Engineer: The surface in question lies on a PepSY domain-containing protein from Cyanophyceae, where a nanobody covers a strand near the C-terminus, the loop leading into it and the end of a neighbouring helix.

The target sequence is: MDLIRQFSYFLVGIVLMEMTFTAAIARGNDRDVTPQEQQRIVQTLNAMGCRSFDDAEYDIDKRRFEIDDAVCADGREYEIYLNSDYQVIKKEPED

The starting nanobody is: QVQLQESGGGLVQAGGSLRLSCAASGNIDIDDSFGWYRQAPGKEREFVAAIFSRGITAYADSVKGRFTISRDNAKNTVYLQMNSLKPEDTAVYYCASDDWKYWGQGTQVTVSS

How do they meet?

Analyst: Every structure and outcome here is a computed prediction, untested by experiment. Numbering is sequential along each chain, with no antibody scheme. In the binder's CDR2, F52 lies across target V88, I89, K90 and K91, I56 rests on K91 and P93, and T57 makes a backbone hydrogen bond to K91. In CDR3, D99 touches target I89, and W100 covers Q87 through I89. Framework Y37 and D61 meet target Q87 and A47, respectively. Each variant is compared with the reference, the best design so far.

Engineer: What do the binder replacements I56F and Y59F do?

Analyst: Predicted binding is reduced. I56 sits against target K91 and P93, Y59 grazes A47 and M48, and the variant has no reliable placement. A ring may fit poorly at position 56, but the lost hydroxyl at 59 could also matter.

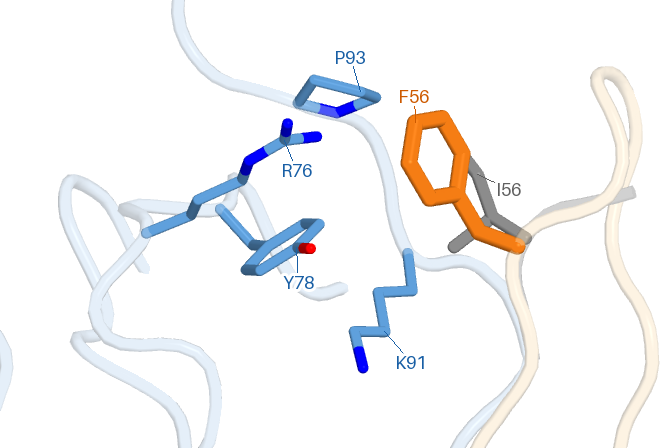
I56F overlaid on the earlier pose, with the old side chain gray, the new one orange, and target R76, Y78, K91 and P93 blue. In every panel, a dashed line is a polar contact in that particular model; the text counts only contacts that most of the models share.

Engineer: And D99N?

Analyst: It is predicted to be harmful. Aspartate touches target I89, while asparagine leaves the pose uncertain. The two are similar in size, which suggests that the negative charge matters.

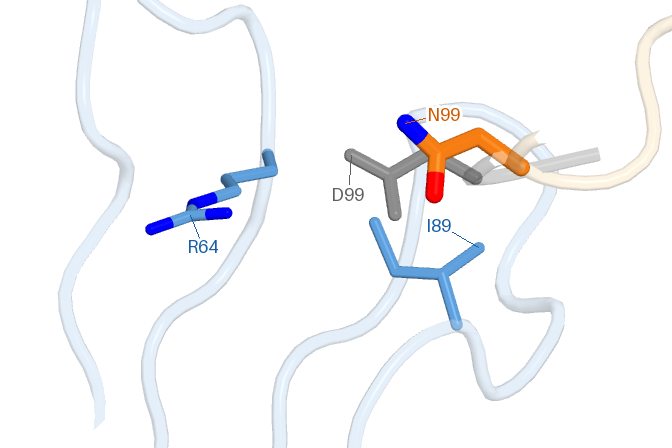
D99N beside target R64 and I89.

Engineer: Suppose I56L accompanies D99N.

Analyst: Predicted affinity is lower. The original residues contact target K91, P93 and I89, but no dependable arrangement emerges for the variant. D99N is already unfavorable alone, so the leucine's effect is unclear.

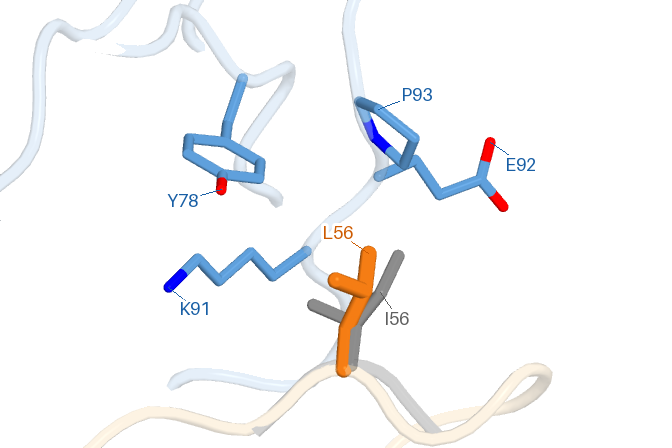
I56L among target Y78, K91, E92 and P93.

Engineer: What about T57D with A58Y?

Analyst: The modelled interface deteriorates. T57 has its backbone bond to target K91, and A58 just reaches M48 and K91. The new contacts are unresolved; crowding by tyrosine and the added charge are both possible causes.

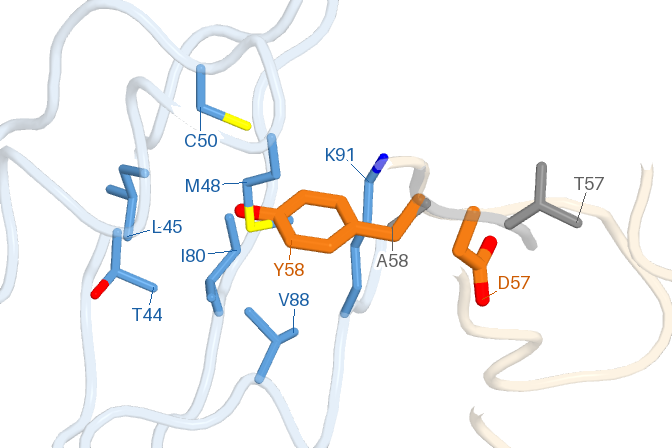
T57D and A58Y overlaid on the earlier pose, near target M48, V88 and K91.

Engineer: How does D99E fare?

Analyst: Predicted binding is improved. Glutamate keeps the contact with target I89 and adds a salt bridge to R64. Its extra methylene plausibly brings the carboxylate within reach of the arginine. D99E is carried forward into the reference.

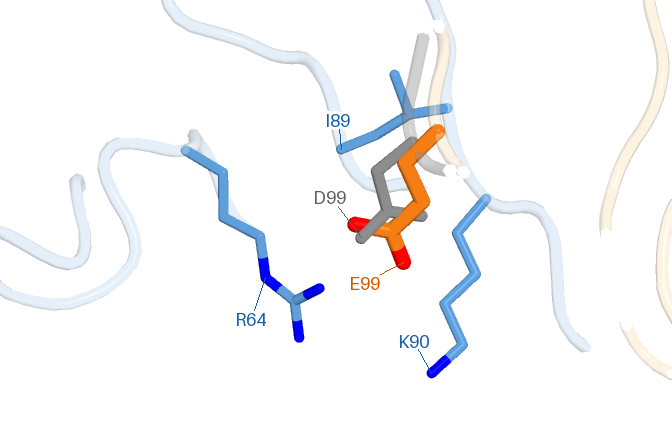
D99E with target R64, I89 and K90.

Engineer: What follows from S33L and F52V?

Analyst: Predicted affinity is much lower. S33 only brushes target I89, whereas F52 spans V88 through K91. The variant cannot be placed with confidence. Valine probably covers too little of that strand, though the bulkier residue at 33 may contribute.

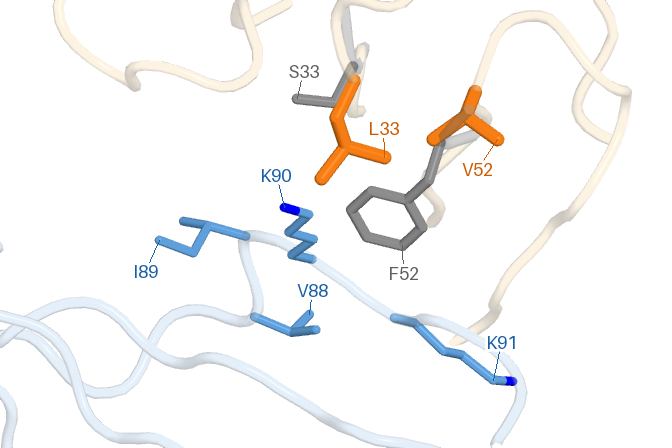
S33L and F52V overlaid on the earlier pose, along target V88 through K91.

Engineer: And F52Q with R54N?

Analyst: The pair is predicted to be strongly deleterious. It removes both the ring lying on the target strand and the arginine that forms a salt bridge with target D95. No convincing pose remains, and either loss could be responsible.

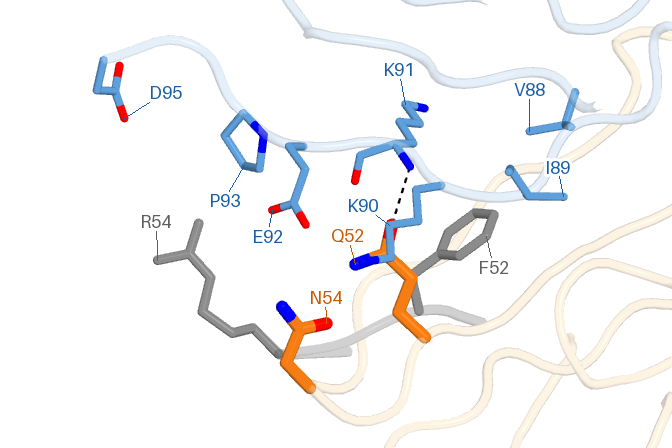
F52Q and R54N beside target V88 through P93 and D95.

Engineer: What does F52H do alone?

Analyst: Predicted binding is greatly reduced, and phenylalanine's packing on target V88 through K91 gives way to an uncertain pose. Histidine is aromatic but smaller and more polar. Valine, isoleucine and the hydrocarbon stems of lysines likely prefer a broad nonpolar face.

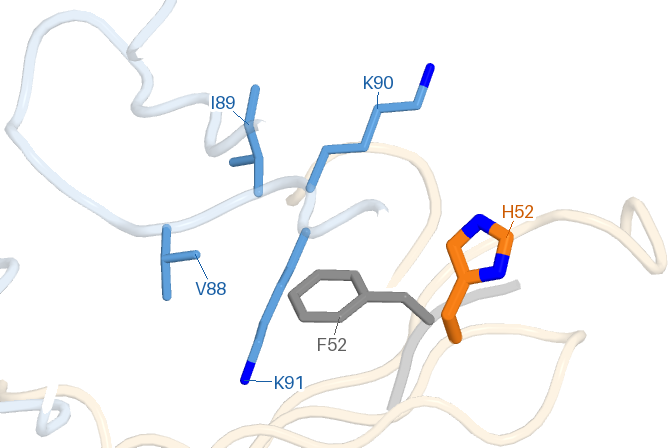
F52H overlaid on the earlier pose, against target V88, I89, K90 and K91.

Engineer: How about D32T and Y59D?

Analyst: The modelled interface improves, and both join the reference. Position 32 has no persistent target contact before or after. Y59 skims target A47 and M48, and D59 skims only M48. These contacts do not explain the gain, and neither replacement can be credited separately.

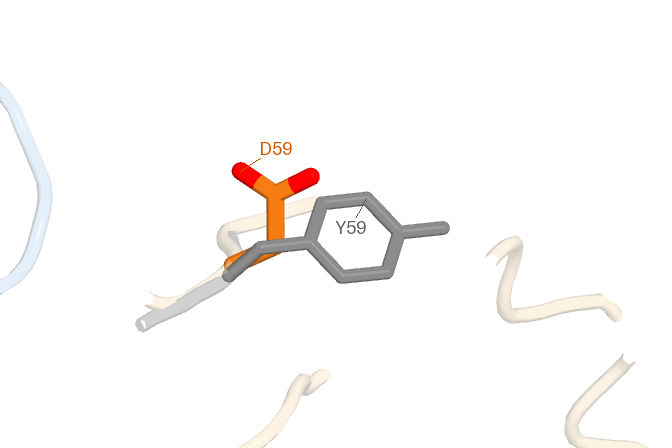
Y59D, with no target residue close enough to be drawn.

Engineer: What happens with W100N?

Analyst: Predicted affinity is lower. Tryptophan covers target Q87, V88 and I89 and hydrogen-bonds to the V88 backbone. Asparagine offers only a hydrogen bond to Q87, which apparently does not make up for the lost contacts here.

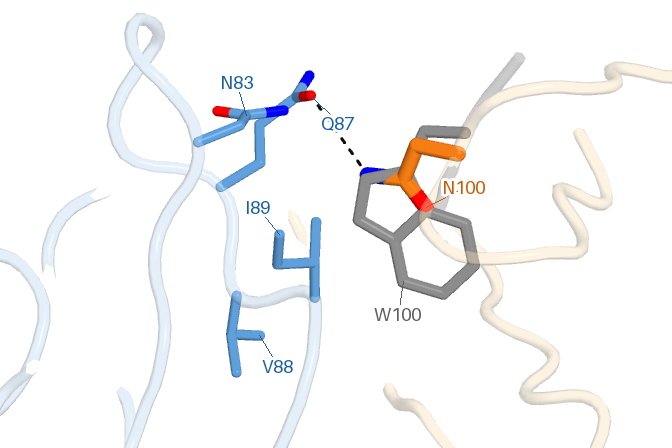
W100N near target N83, Q87, V88 and I89.

Engineer: And R54G together with W100G?

Analyst: They are predicted to be very harmful. In this reference R54 lightly touches target E92 and P93, while W100 covers Q87 through I89. Glycines remove both side chains and may loosen the loops, which could explain why the placement becomes unreliable.

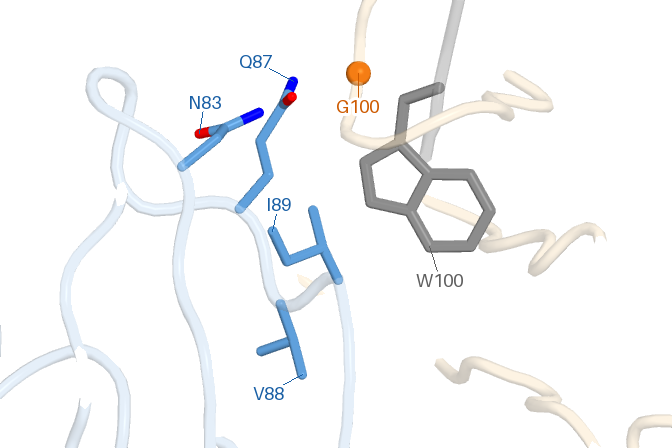
W100G with target N83, Q87, V88 and I89.

Engineer: What comes of T57I and A58L?

Analyst: The modelled interface deteriorates sharply. I57 retains the backbone bond to target K91, and L58 presses against M48, V88 and K91, where alanine made little contact. More contact is therefore no guarantee of a better design. Strain from leucine or loss of the threonine hydroxyl is possible, but the contacts show no clear cause.

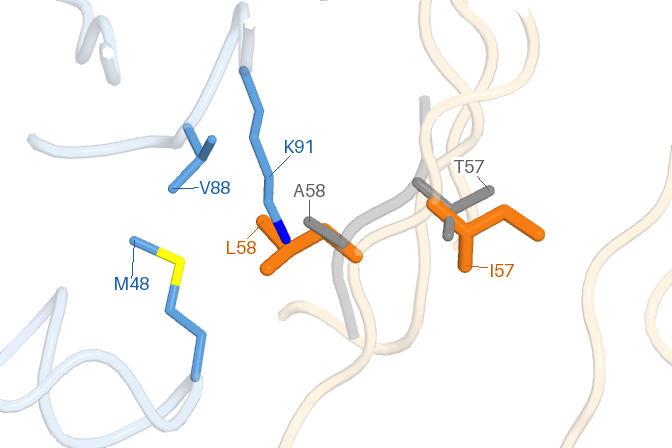
T57I and A58L beside target M48, V88 and K91.

Engineer: Suppose G55D is paired with W100N.

Analyst: Predicted affinity is higher, and both enter the reference. N100 again trades tryptophan's contacts for a hydrogen bond to target Q87. Since W100N alone is unfavorable against the same reference, G55D appears to make the difference. Neither glycine nor aspartate at 55 contacts the target consistently, so an effect on loop shape or charge balance is only conjecture.

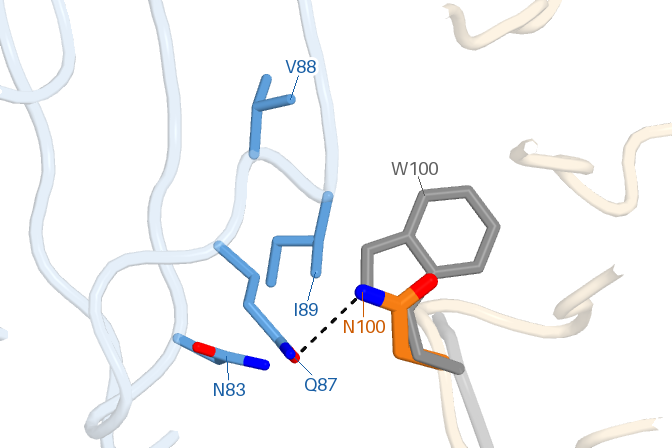
W100N among target N83, Q87, V88 and I89.

Engineer: What about I56L and E99M?

Analyst: Predicted binding is much reduced, and the nanobody sits differently. Position 56 moves from target K91 and P93 to Q38 and F53. Position 99 leaves target I89 for G49, C50, R51, C72 and A73. Losing the acid may disfavor the original arrangement, although leucine could share the responsibility.

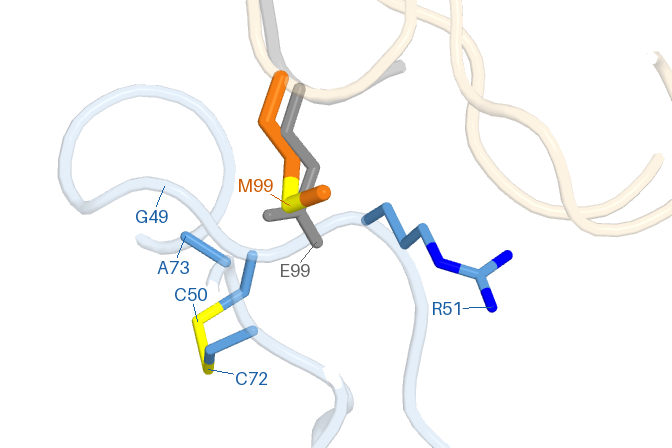
E99M in an overlay of the two binders, with target G49, C50, R51, C72 and A73.

Engineer: How do S33L and N100S fare?

Analyst: This variant is predicted to be highly deleterious. S33 grazes target I89 and N100 bonds to Q87, but their replacements have no trustworthy pose. Serine may be too short to reach Q87, or leucine too large beside I89.

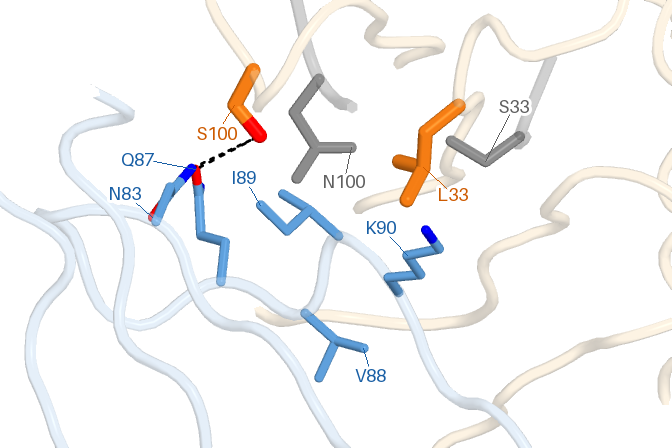
S33L and N100S near target N83 and Q87 through K90.

Engineer: And N100S with R54L?

Analyst: Predicted affinity is far lower. R54 now rests on target P93, and N100 supplies the bond to Q87. The variant's placement is uncertain. Both pairs containing N100S fare poorly, which casts suspicion on serine without isolating it.

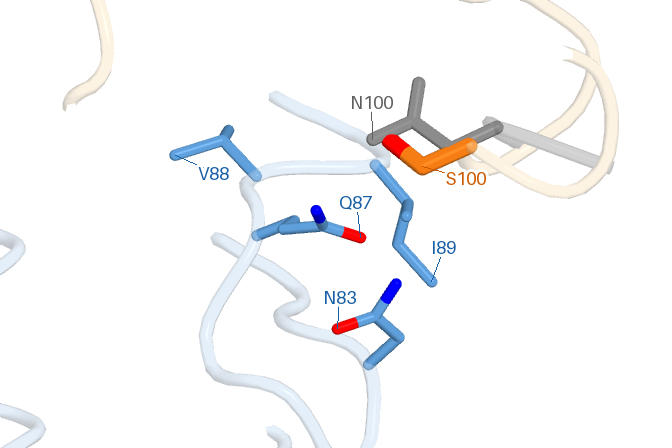
N100S beside target N83, Q87, V88 and I89.

Engineer: What is the result of F52L and D59G?

Analyst: The modelled interface deteriorates severely, leaving no credible pose. Leucine is nonpolar but lacks the flat face that F52 lays across target V88 through K91, consistent with the other replacements there. D59 hardly touches target M48, though glycine could alter the binder's backbone.

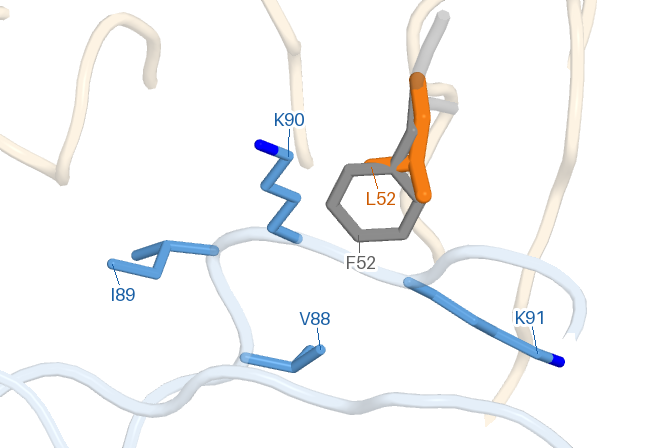
F52L overlaid on the earlier pose, along target V88 through K91.

Engineer: How about R54Y with E99L?

Analyst: Together they are predicted to be very harmful. R54 contacts target P93 and E99 contacts I89, while the new side chains cannot be located reliably. Leucine removes the acid near target R64, a plausible cost, but tyrosine's share is unknown.

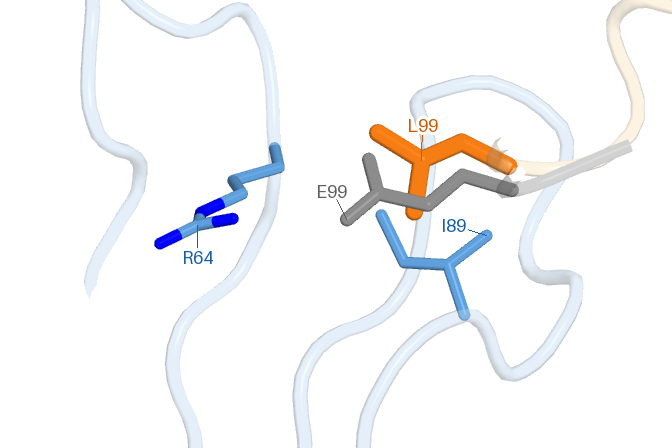
E99L overlaid on the earlier pose, next to target R64 and I89.

Engineer: And A58W with N100V?

Analyst: Predicted binding is greatly reduced, with no settled pose. Tryptophan may crowd the space where A58 just meets target M48 and K91. Valine's side chain also cannot reproduce the hydrogen bond from N100 to target Q87. Either could account for the result.

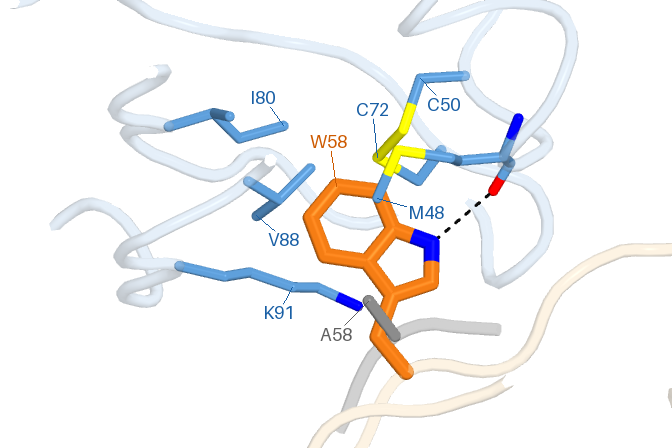
A58W among target M48, C50, I80, V88 and K91.

Engineer: Which design comes out best overall?

Analyst: The one carrying D32T, G55D, Y59D, D99E and W100N. Its predicted binding is greatly improved over the start, with moderate confidence in the modelled interface.

Its sequence is: QVQLQESGGGLVQAGGSLRLSCAASGNIDIDTSFGWYRQAPGKEREFVAAIFSRDITADADSVKGRFTISRDNAKNTVYLQMNSLKPEDTAVYYCASDENKYWGQGTQVTVSS

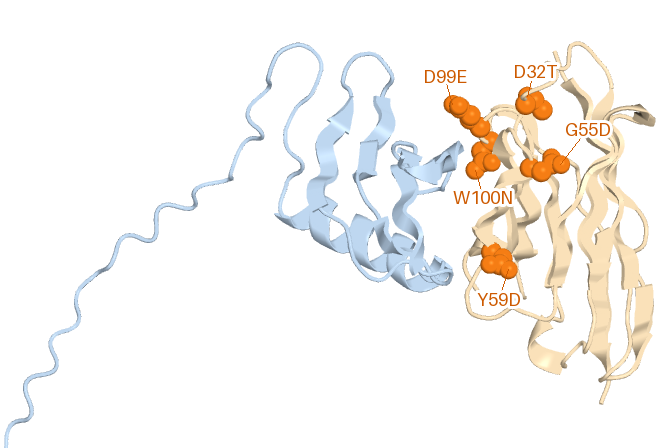
The whole final complex, with the target pale blue, the binder pale orange and the side chains that differ from the start as orange spheres.

Engineer: What does this target want from a binder?

Analyst: The predictions favor a broad nonpolar ring at binder position 52, lying across target V88 through K91. Beside it, binder I56 covers target K91 and P93, R54 rests on P93, and T57 makes its backbone bond to K91. The framework contributes too: Y37 meets target Q87, F47 meets V88, and D61 hydrogen-bonds to the backbones of A47 and G49, though no variant tests these three.

At binder position 99 they favor glutamate against target I89, although its salt bridge to R64 does not persist in the final model. Position 100 seems to suit a side chain that can hydrogen-bond to the target loop, either tryptophan or, in company with D55, asparagine. Binder T32 and D59 are favored as a pair despite scant contact.

The predictions argue against replacing F52 or removing the charge at 99. Bulky residues at 33 or 58, and glycine, serine or valine at 100, also look unfavorable, though that evidence comes only from paired replacements.